User: Which surface of the target does this minibinder cover? The target is a bacterial [ribosomal protein uS5]-alanine N-acetyltransferase.

Target sequence: MTFPTAGIRTARLLLLPAQPSHACALQAYLRENRDYLQAWEPSRDEAFFELDTITERLETMADKTASGEALHLLLFSQDKIVGACNFSNVVRGAFQACHLGYALAESAQGQGLMHEALKAAIAHVFDEMQLHRIMANYRPENERSARLLARLGFEREGEARAYLKINGVWADHVLTALINPKDS

Starting binder: SEAERAVEEALAAFRRLDASVGDKEAYREARREFRRALRRLIELLAQEGKDTRALYRFRAAVSERGDDYKTPLSGEISEENLRELIEEALR

In silico complex, binder last:
């Protein structure tokens, strides 16, 4: 139940498991999109963008993917990272579920790229990792995520009050989940 | 053997990490050294077809401490647990 080393290719993207060798490309992506992504994500200090810090994060991501605790995917268009899909907190046993987070470069928005990536990644999570349920949440103001998750078949399950601290404020989130079609 | 040396190096690196708690720069360096030594052991065991998932989990747990040099190592992050996981992987 491992992700292919050569990755999964879609019509326009290559989805690769995050590895330390991706550090320079990830640094470029994070720096180019810092202001854009800051509105939707917890704040980052300057150390977050340094190559050594990024390399260590990639090593941790790779270790967690190897242990089966997560699946961390980087989205490549040609040789540039344009986004990420992170399936985390994989729990087995009676749960068989994980959480999904994703991000896309500002310049890559509005072209269906995240839908294309997630369609392929979710298929792998359900078919190859054989998970039952994927949970995803988003801020109510994030209309792009709401539409994207709905198109992928995610259904709203509720609201989480003060779910994450973003830009100094505890933000509410809409809770959604997608159930493996083979189990429903 | 190469695997036996890698085991001893990983355990020695863990002891240095444990001893470095309280000293920011020593901890940062020892953490980096331990993660490297454990990765080398994992790669050798993987080449022998051993199940290395628990050792990857141990390495990730150490990584997730980040620069928390003040909190003592505890719980699953211990030399005793590391030895047990290595022994299980060698079976």
């Amino acid at each position: 139940m491992t992700f292919p080393t050569a990755g999964i290719r879609t019509a326009r993207l290559l989805l690769l498991p995050a590895q330390p060798s991706h550090a320079c490309a990830l640094q470029a992506y994070l720096r180019e999109n810092r202001d854009y992504l800051q509105a939707w994500e917890p704040s980052r200090d300057e150390a977050f963008f340094e190559l050594d810090t990024i390399t260590e994060r990639l090593e941790t991501m790779a270790d967690k993917t190897a242990s089966g605790e997560a699946l961390h995917l980087l989205l490549f268009s040609q040789d540039k990272i344009v986004g990420a899909c992170n399936f985390s907190n994989v729990v087995r046993g009676a749960f068989q579920a994980c959480h999904l987070g994703y991000a896309l470069a500002e310049s890559a928005q509005g072209q269906g790229l995240m839908h294309e990536a997630l369609k392929a990644a979710i298929a792998h999570v359900f078919d190859e990792m054989q998970l039952h349920r994927i949970m995803a949440n988003y801020r109510p103001e994030n209309e792009r995520s709401a539409r994207l998750l709905a198109r992928l078949g995610f259904e709203r399950e509720g609201e989480a009050r003060a779910y994450l601290k973003i830009n100094g404020v505890w933000a509410d989130h809409v809770l959604t989940a997608l159930i493996n079609p083979k189990d429903s | 053997s190469e695997a036996e040396r890698a085991v001893e190096e990983a355990l020695a690196a863990f002891r240095r990490l444990d001893a470095s708690v309280g000293d920011k720069e020593a901890y940062r360096e020892a953490r980096r050294e331990f993660r490297r030594a454990l990765r080398r052991l994992i790669e050798l065991l993987a080449q022998e077809g051993k199940d290395t998932r628990a050792l990857y989990r141990f390495r990730a747990a150490v990584s997730e401490r980040g620069d928390d040099y003040k909190t003592p190592l505890s719980g699953e992050i211990s030399e005793e647990n590391l030895r047990e996981l290595i022994e299980e992987a060698l079976r």

Expert: It covers a largely acidic helix face and the adjoining loop, from target E56 to E69. Binder helix 2 offers R31, R35 and R39 to the acidic side chains, while helix 3 contributes R53, Y56, R57, R59, A60 and E64. All structures and binding outcomes here are computed predictions, with no assay behind them. Each mutant is compared with the parent sequence, meaning the best design so far.

User: Binder R57 lies against target E69 and forms a salt bridge with it. Does R57V improve predicted binding?

Expert: No, it is a predicted regression. Valine still touches E69, but the salt bridge is gone. A nonpolar group probably makes a poor neighbour for that carboxylate.

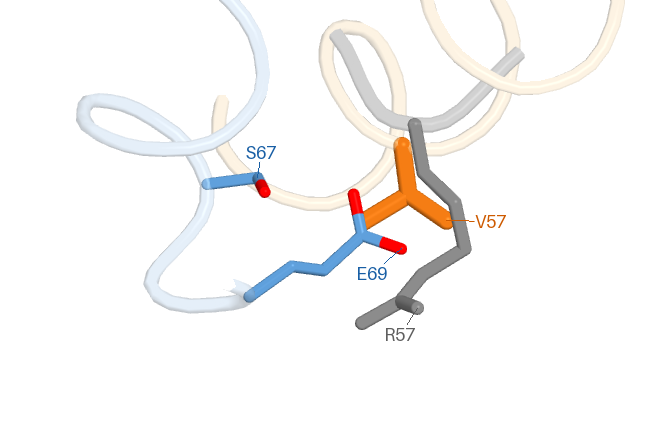
Binder R57V near target S67 and E69, with the old side chain gray, the new one orange and target residues blue. Throughout, dashed lines are the polar contacts of just the one model drawn; the description keeps to bonds found in a majority of the models.

User: Binder A60 rests against target K64. Is modelled binding better after A60H, or not?

Expert: It is far worse, and the prediction cannot place the binder reliably. An imidazole ring may need more room than this spot allows.

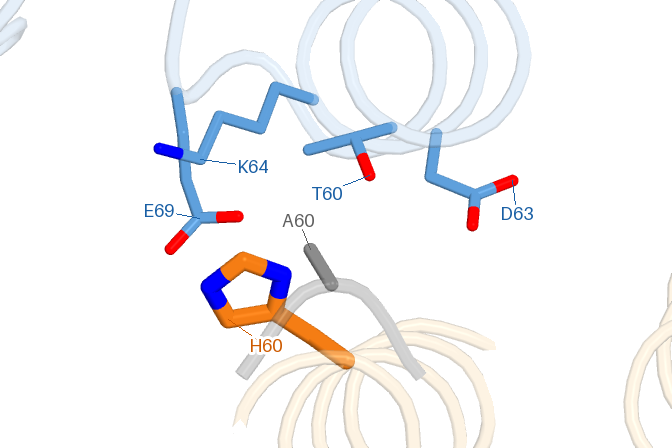
Binder A60H with target T60, D63, K64 and E69.

User: Binder R32, on helix 2, has no consistent target contact. Is R32H expected to bind worse than the parent sequence?

Expert: No, it is expected to bind about the same, so it is not kept. Histidine leans on target E56, but the added contact apparently contributes little.

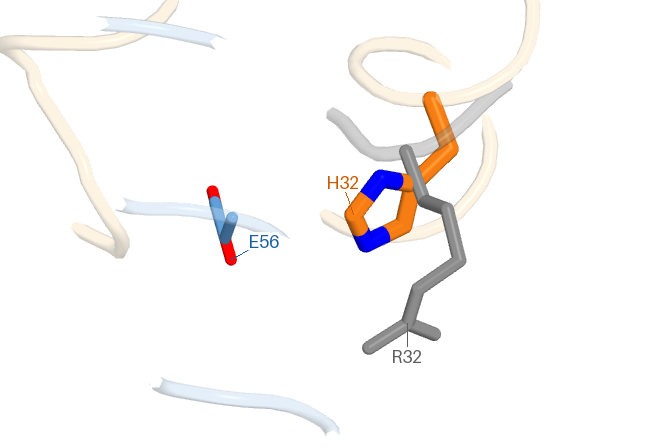
Binder R32H with target E56.

User: Back at binder R57, the partner of target E69, does R57P represent an improvement?

Expert: No, the prediction is a large regression, with no dependable binding arrangement. Proline lacks the backbone hydrogen bond donor a helix uses, so it may distort helix 3 as well as remove the salt bridge.

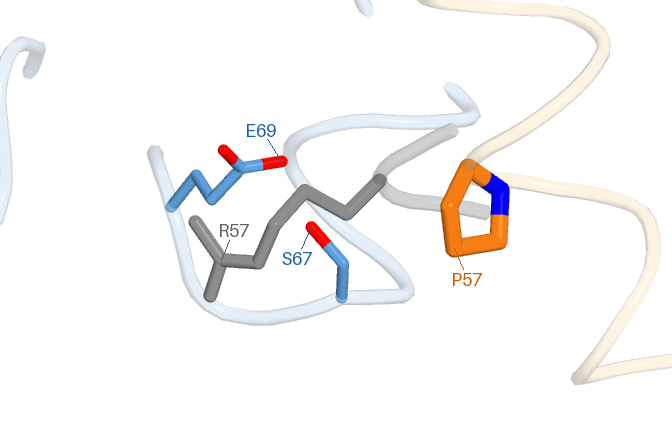
Binder R57P with target S67 and E69.

User: Binder R53 sits against target S67. Is binding better after R53L?

Expert: No, it is predicted to be much worse, and the binder's placement becomes uncertain. Arginine's long, polar-tipped side chain may suit this end of the target helix better than a branched hydrocarbon.

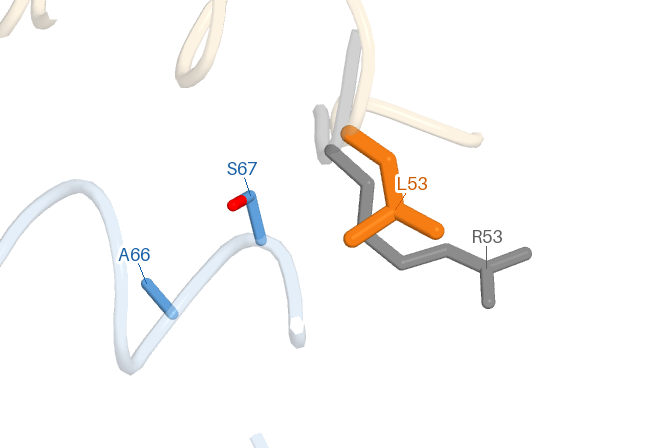
Binder R53L with target A66 and S67.

User: Binder Y56 lies across target D63, A66 and S67. Is the Y56I mutant a worse binder than the parent sequence?

Expert: Yes, far worse in the prediction, which settles on no reliable complex. Isoleucine probably cannot reproduce the flat surface that a ring lays over those residues.

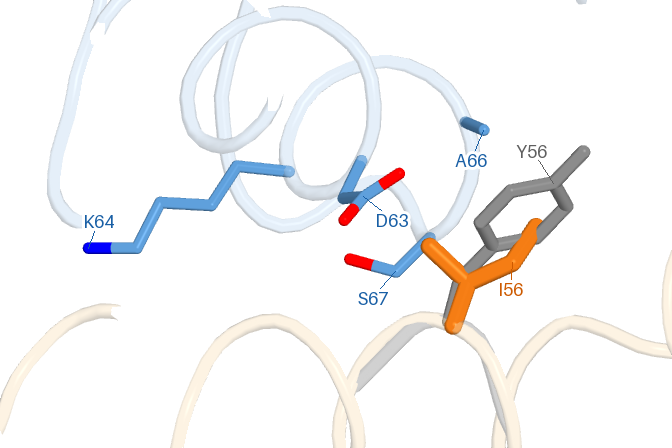
Binder Y56I, laid onto the earlier design's pose, with target D63, K64, A66 and S67.

User: R57S replaces the binder arginine paired with target E69 by serine. Is that an improvement?

Expert: Yes, a predicted improvement, and this mutant becomes the parent sequence. Serine forms a hydrogen bond to E69, so the salt bridge is dispensable. A short donor may satisfy the carboxylate, as valine cannot, without the cost of immobilizing a long arginine.

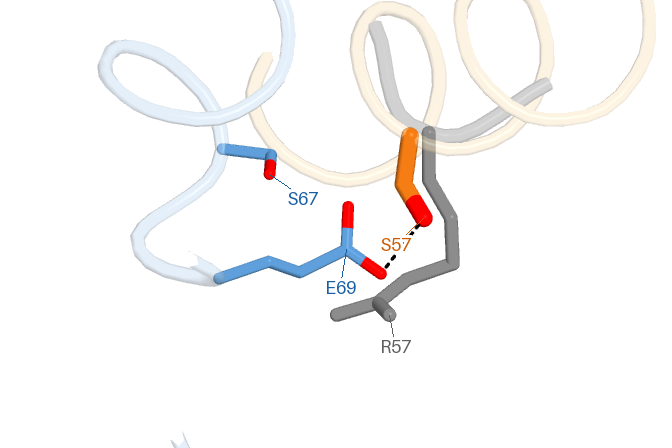
Binder R57S with target S67 and E69.

User: With S57 in place, Y56H changes the binder ring covering target D63, A66 and S67. Is binding better, or not?

Expert: Better, as modelled, and Y56H joins R57S in the parent sequence. Histidine keeps those contacts and adds a hydrogen bond to D63. It seems to preserve the flat shape that isoleucine lacks while placing a donor within reach of the acid.

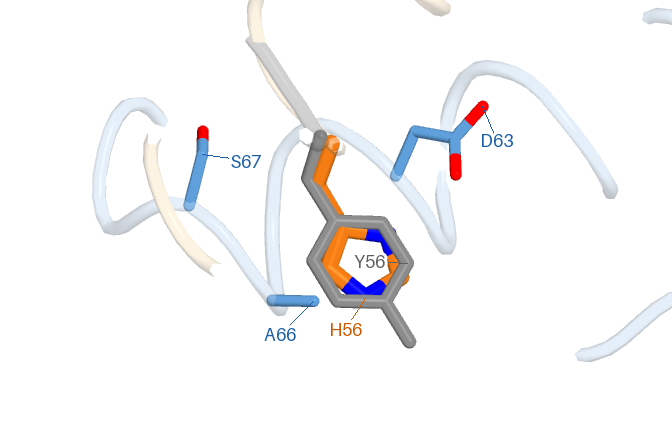
Binder Y56H with target D63, A66 and S67.

User: Binder V7, on helix 1, makes no lasting contact with the target. Does V7A bind worse than the parent sequence?

Expert: No, predicted binding is about the same, and V7 stays. Alanine does not engage the target either, which probably explains the indifference.

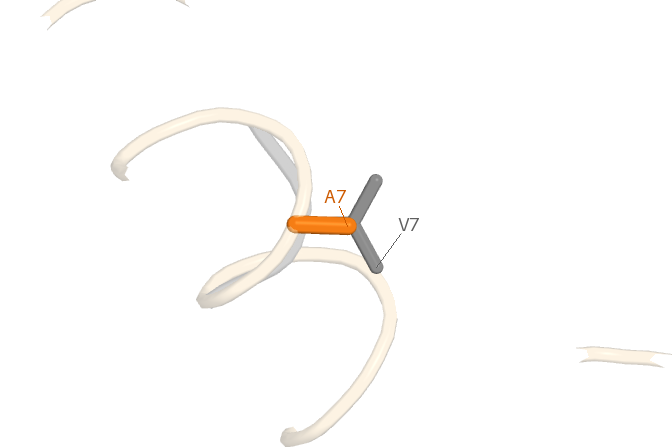
Binder V7A, with no target residue near enough to draw.

User: Binder S63, on helix 3, only grazes target T60. Does S63G improve binding?

Expert: No, computed binding is neither better nor worse, so S63 remains. Glycine also just brushes T60. Elsewhere, binder R35 gives up its contacts with target E56 for a hydrogen bond to T60 and a salt bridge with D63. These gains and losses may cancel.

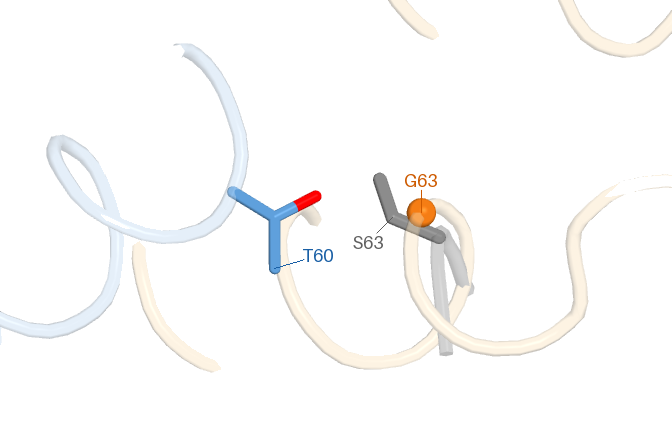
Binder S63G with target T60.

User: A60N substitutes the binder alanine next to target K64. Is binding better afterwards?

Expert: No, it is predicted to be far worse, with no trustworthy placement on the target. As with histidine here, crowding is a plausible cause.

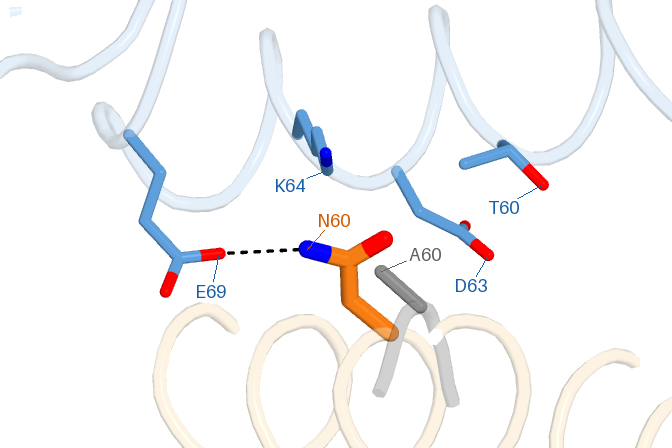
Binder A60N with target T60, D63, K64 and E69.

User: And A60S, at that same contact with target K64? Is it worse than the parent sequence?

Expert: Yes, it is expected to bind worse, though the loss is milder than with asparagine. Serine still meets K64. It is probably small enough to fit, but its hydroxyl may suit the lysine's hydrocarbon stem less well than alanine's methyl group does.

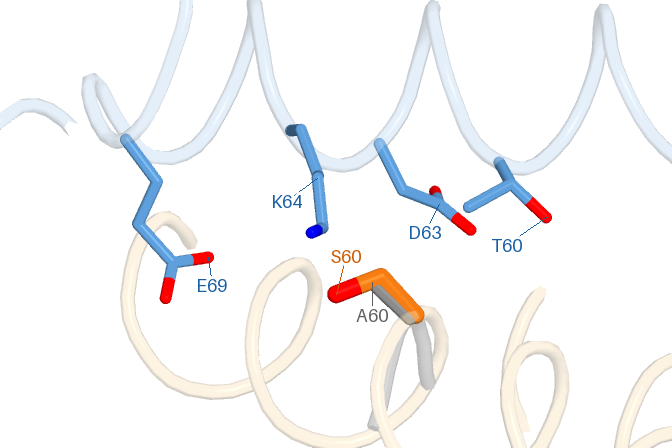
Binder A60S with target T60, D63, K64 and E69.

User: Binder R53 still contacts target S67. Does R53L represent an improvement now that H56 and S57 are present?

Expert: No, it is again a large predicted regression. This time leucine is modelled against S67, just as arginine is, so the contacts do not explain the loss. Removing a positive charge near an acidic surface may contribute.

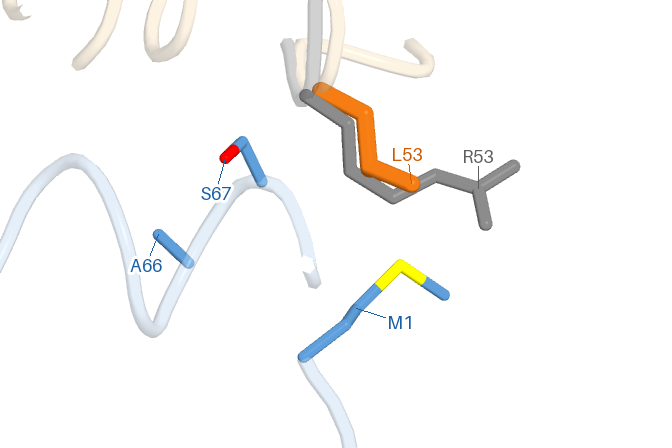
Binder R53L with target M1, A66 and S67.

User: Binder R35 lies against target E56 and forms salt bridges with E56 and E59. Is binding better after R35H, or not?

Expert: It is worse in the prediction. Histidine holds no steady contact, and the salt bridges from binder R31 to target E56 and from binder R59 to target E59 also disappear. Shorter and mostly uncharged, histidine likely cannot support this network of charge pairs.

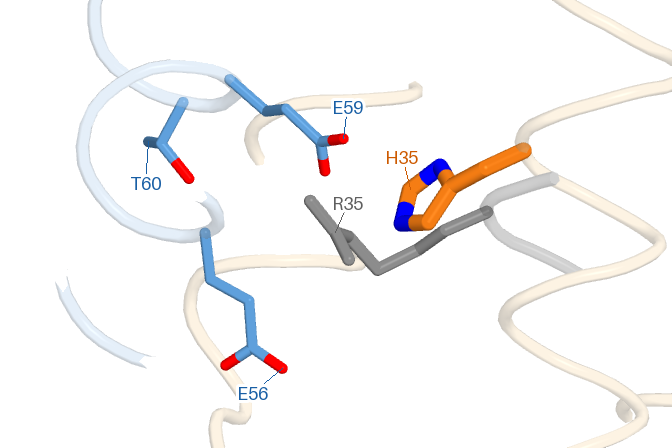
Binder R35H with target E56, E59 and T60.

User: S63E puts glutamate where binder serine skims target T60. Is this mutant a worse binder than the parent sequence?

Expert: Yes, it is predicted to bind far worse, and no convincing complex emerges. Since glycine is tolerated, losing the hydroxyl is an unlikely cause. Added bulk, or negative charge near target E56, is more plausible.

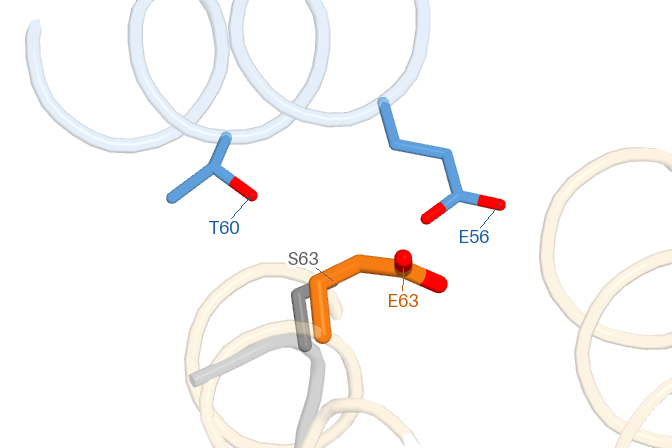
Binder S63E with target E56 and T60.

User: Which design comes out best overall?

Expert: The one carrying R57S and Y56H. Its predicted binding is far better than the starting binder's, and its interface is modelled with confidence.

Final binder: SEAERAVEEALAAFRRLDASVGDKEAYREARREFRRALRRLIELLAQEGKDTRALHSFRAAVSERGDDYKTPLSGEISEENLRELIEEALR

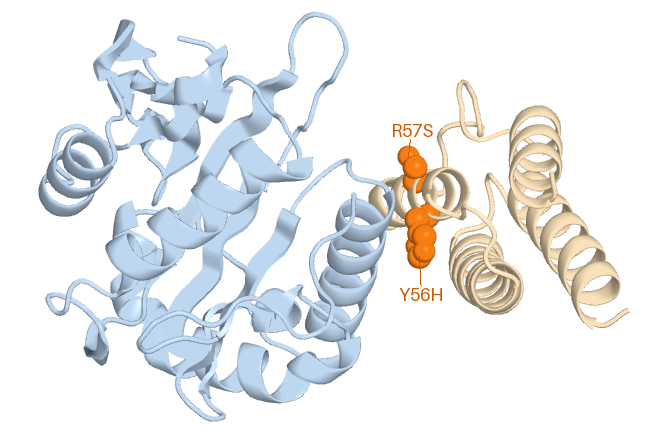
The final complex, with the target pale blue, the binder pale orange and the side chains from Y56H and R57S as orange spheres.

User: What does this target want from a binder?

Expert: The predictions favor long, positive side chains facing its acidic helix: binder R31 at target E56, R35 at E56 and E59, and R59 at E59 and D63. Binder E64 supplies the opposite charge for target K64. Of these, only R35 is probed by a substitution, so the case for the others rests on modelled contacts.

Along binder helix 3, they favor arginine at 53 beside target S67, and a flat ring at 56, preferably histidine with its hydrogen bond to target D63. Position 57 does best with a small donor, serine, for target E69, and position 60 with alanine against target K64. Position 63 accepts serine or glycine.

They disfavor leucine at binder position 53, isoleucine at 56, valine or proline at 57, larger or more polar replacements for alanine at 60, glutamate at 63, and histidine in place of the arginine at 35.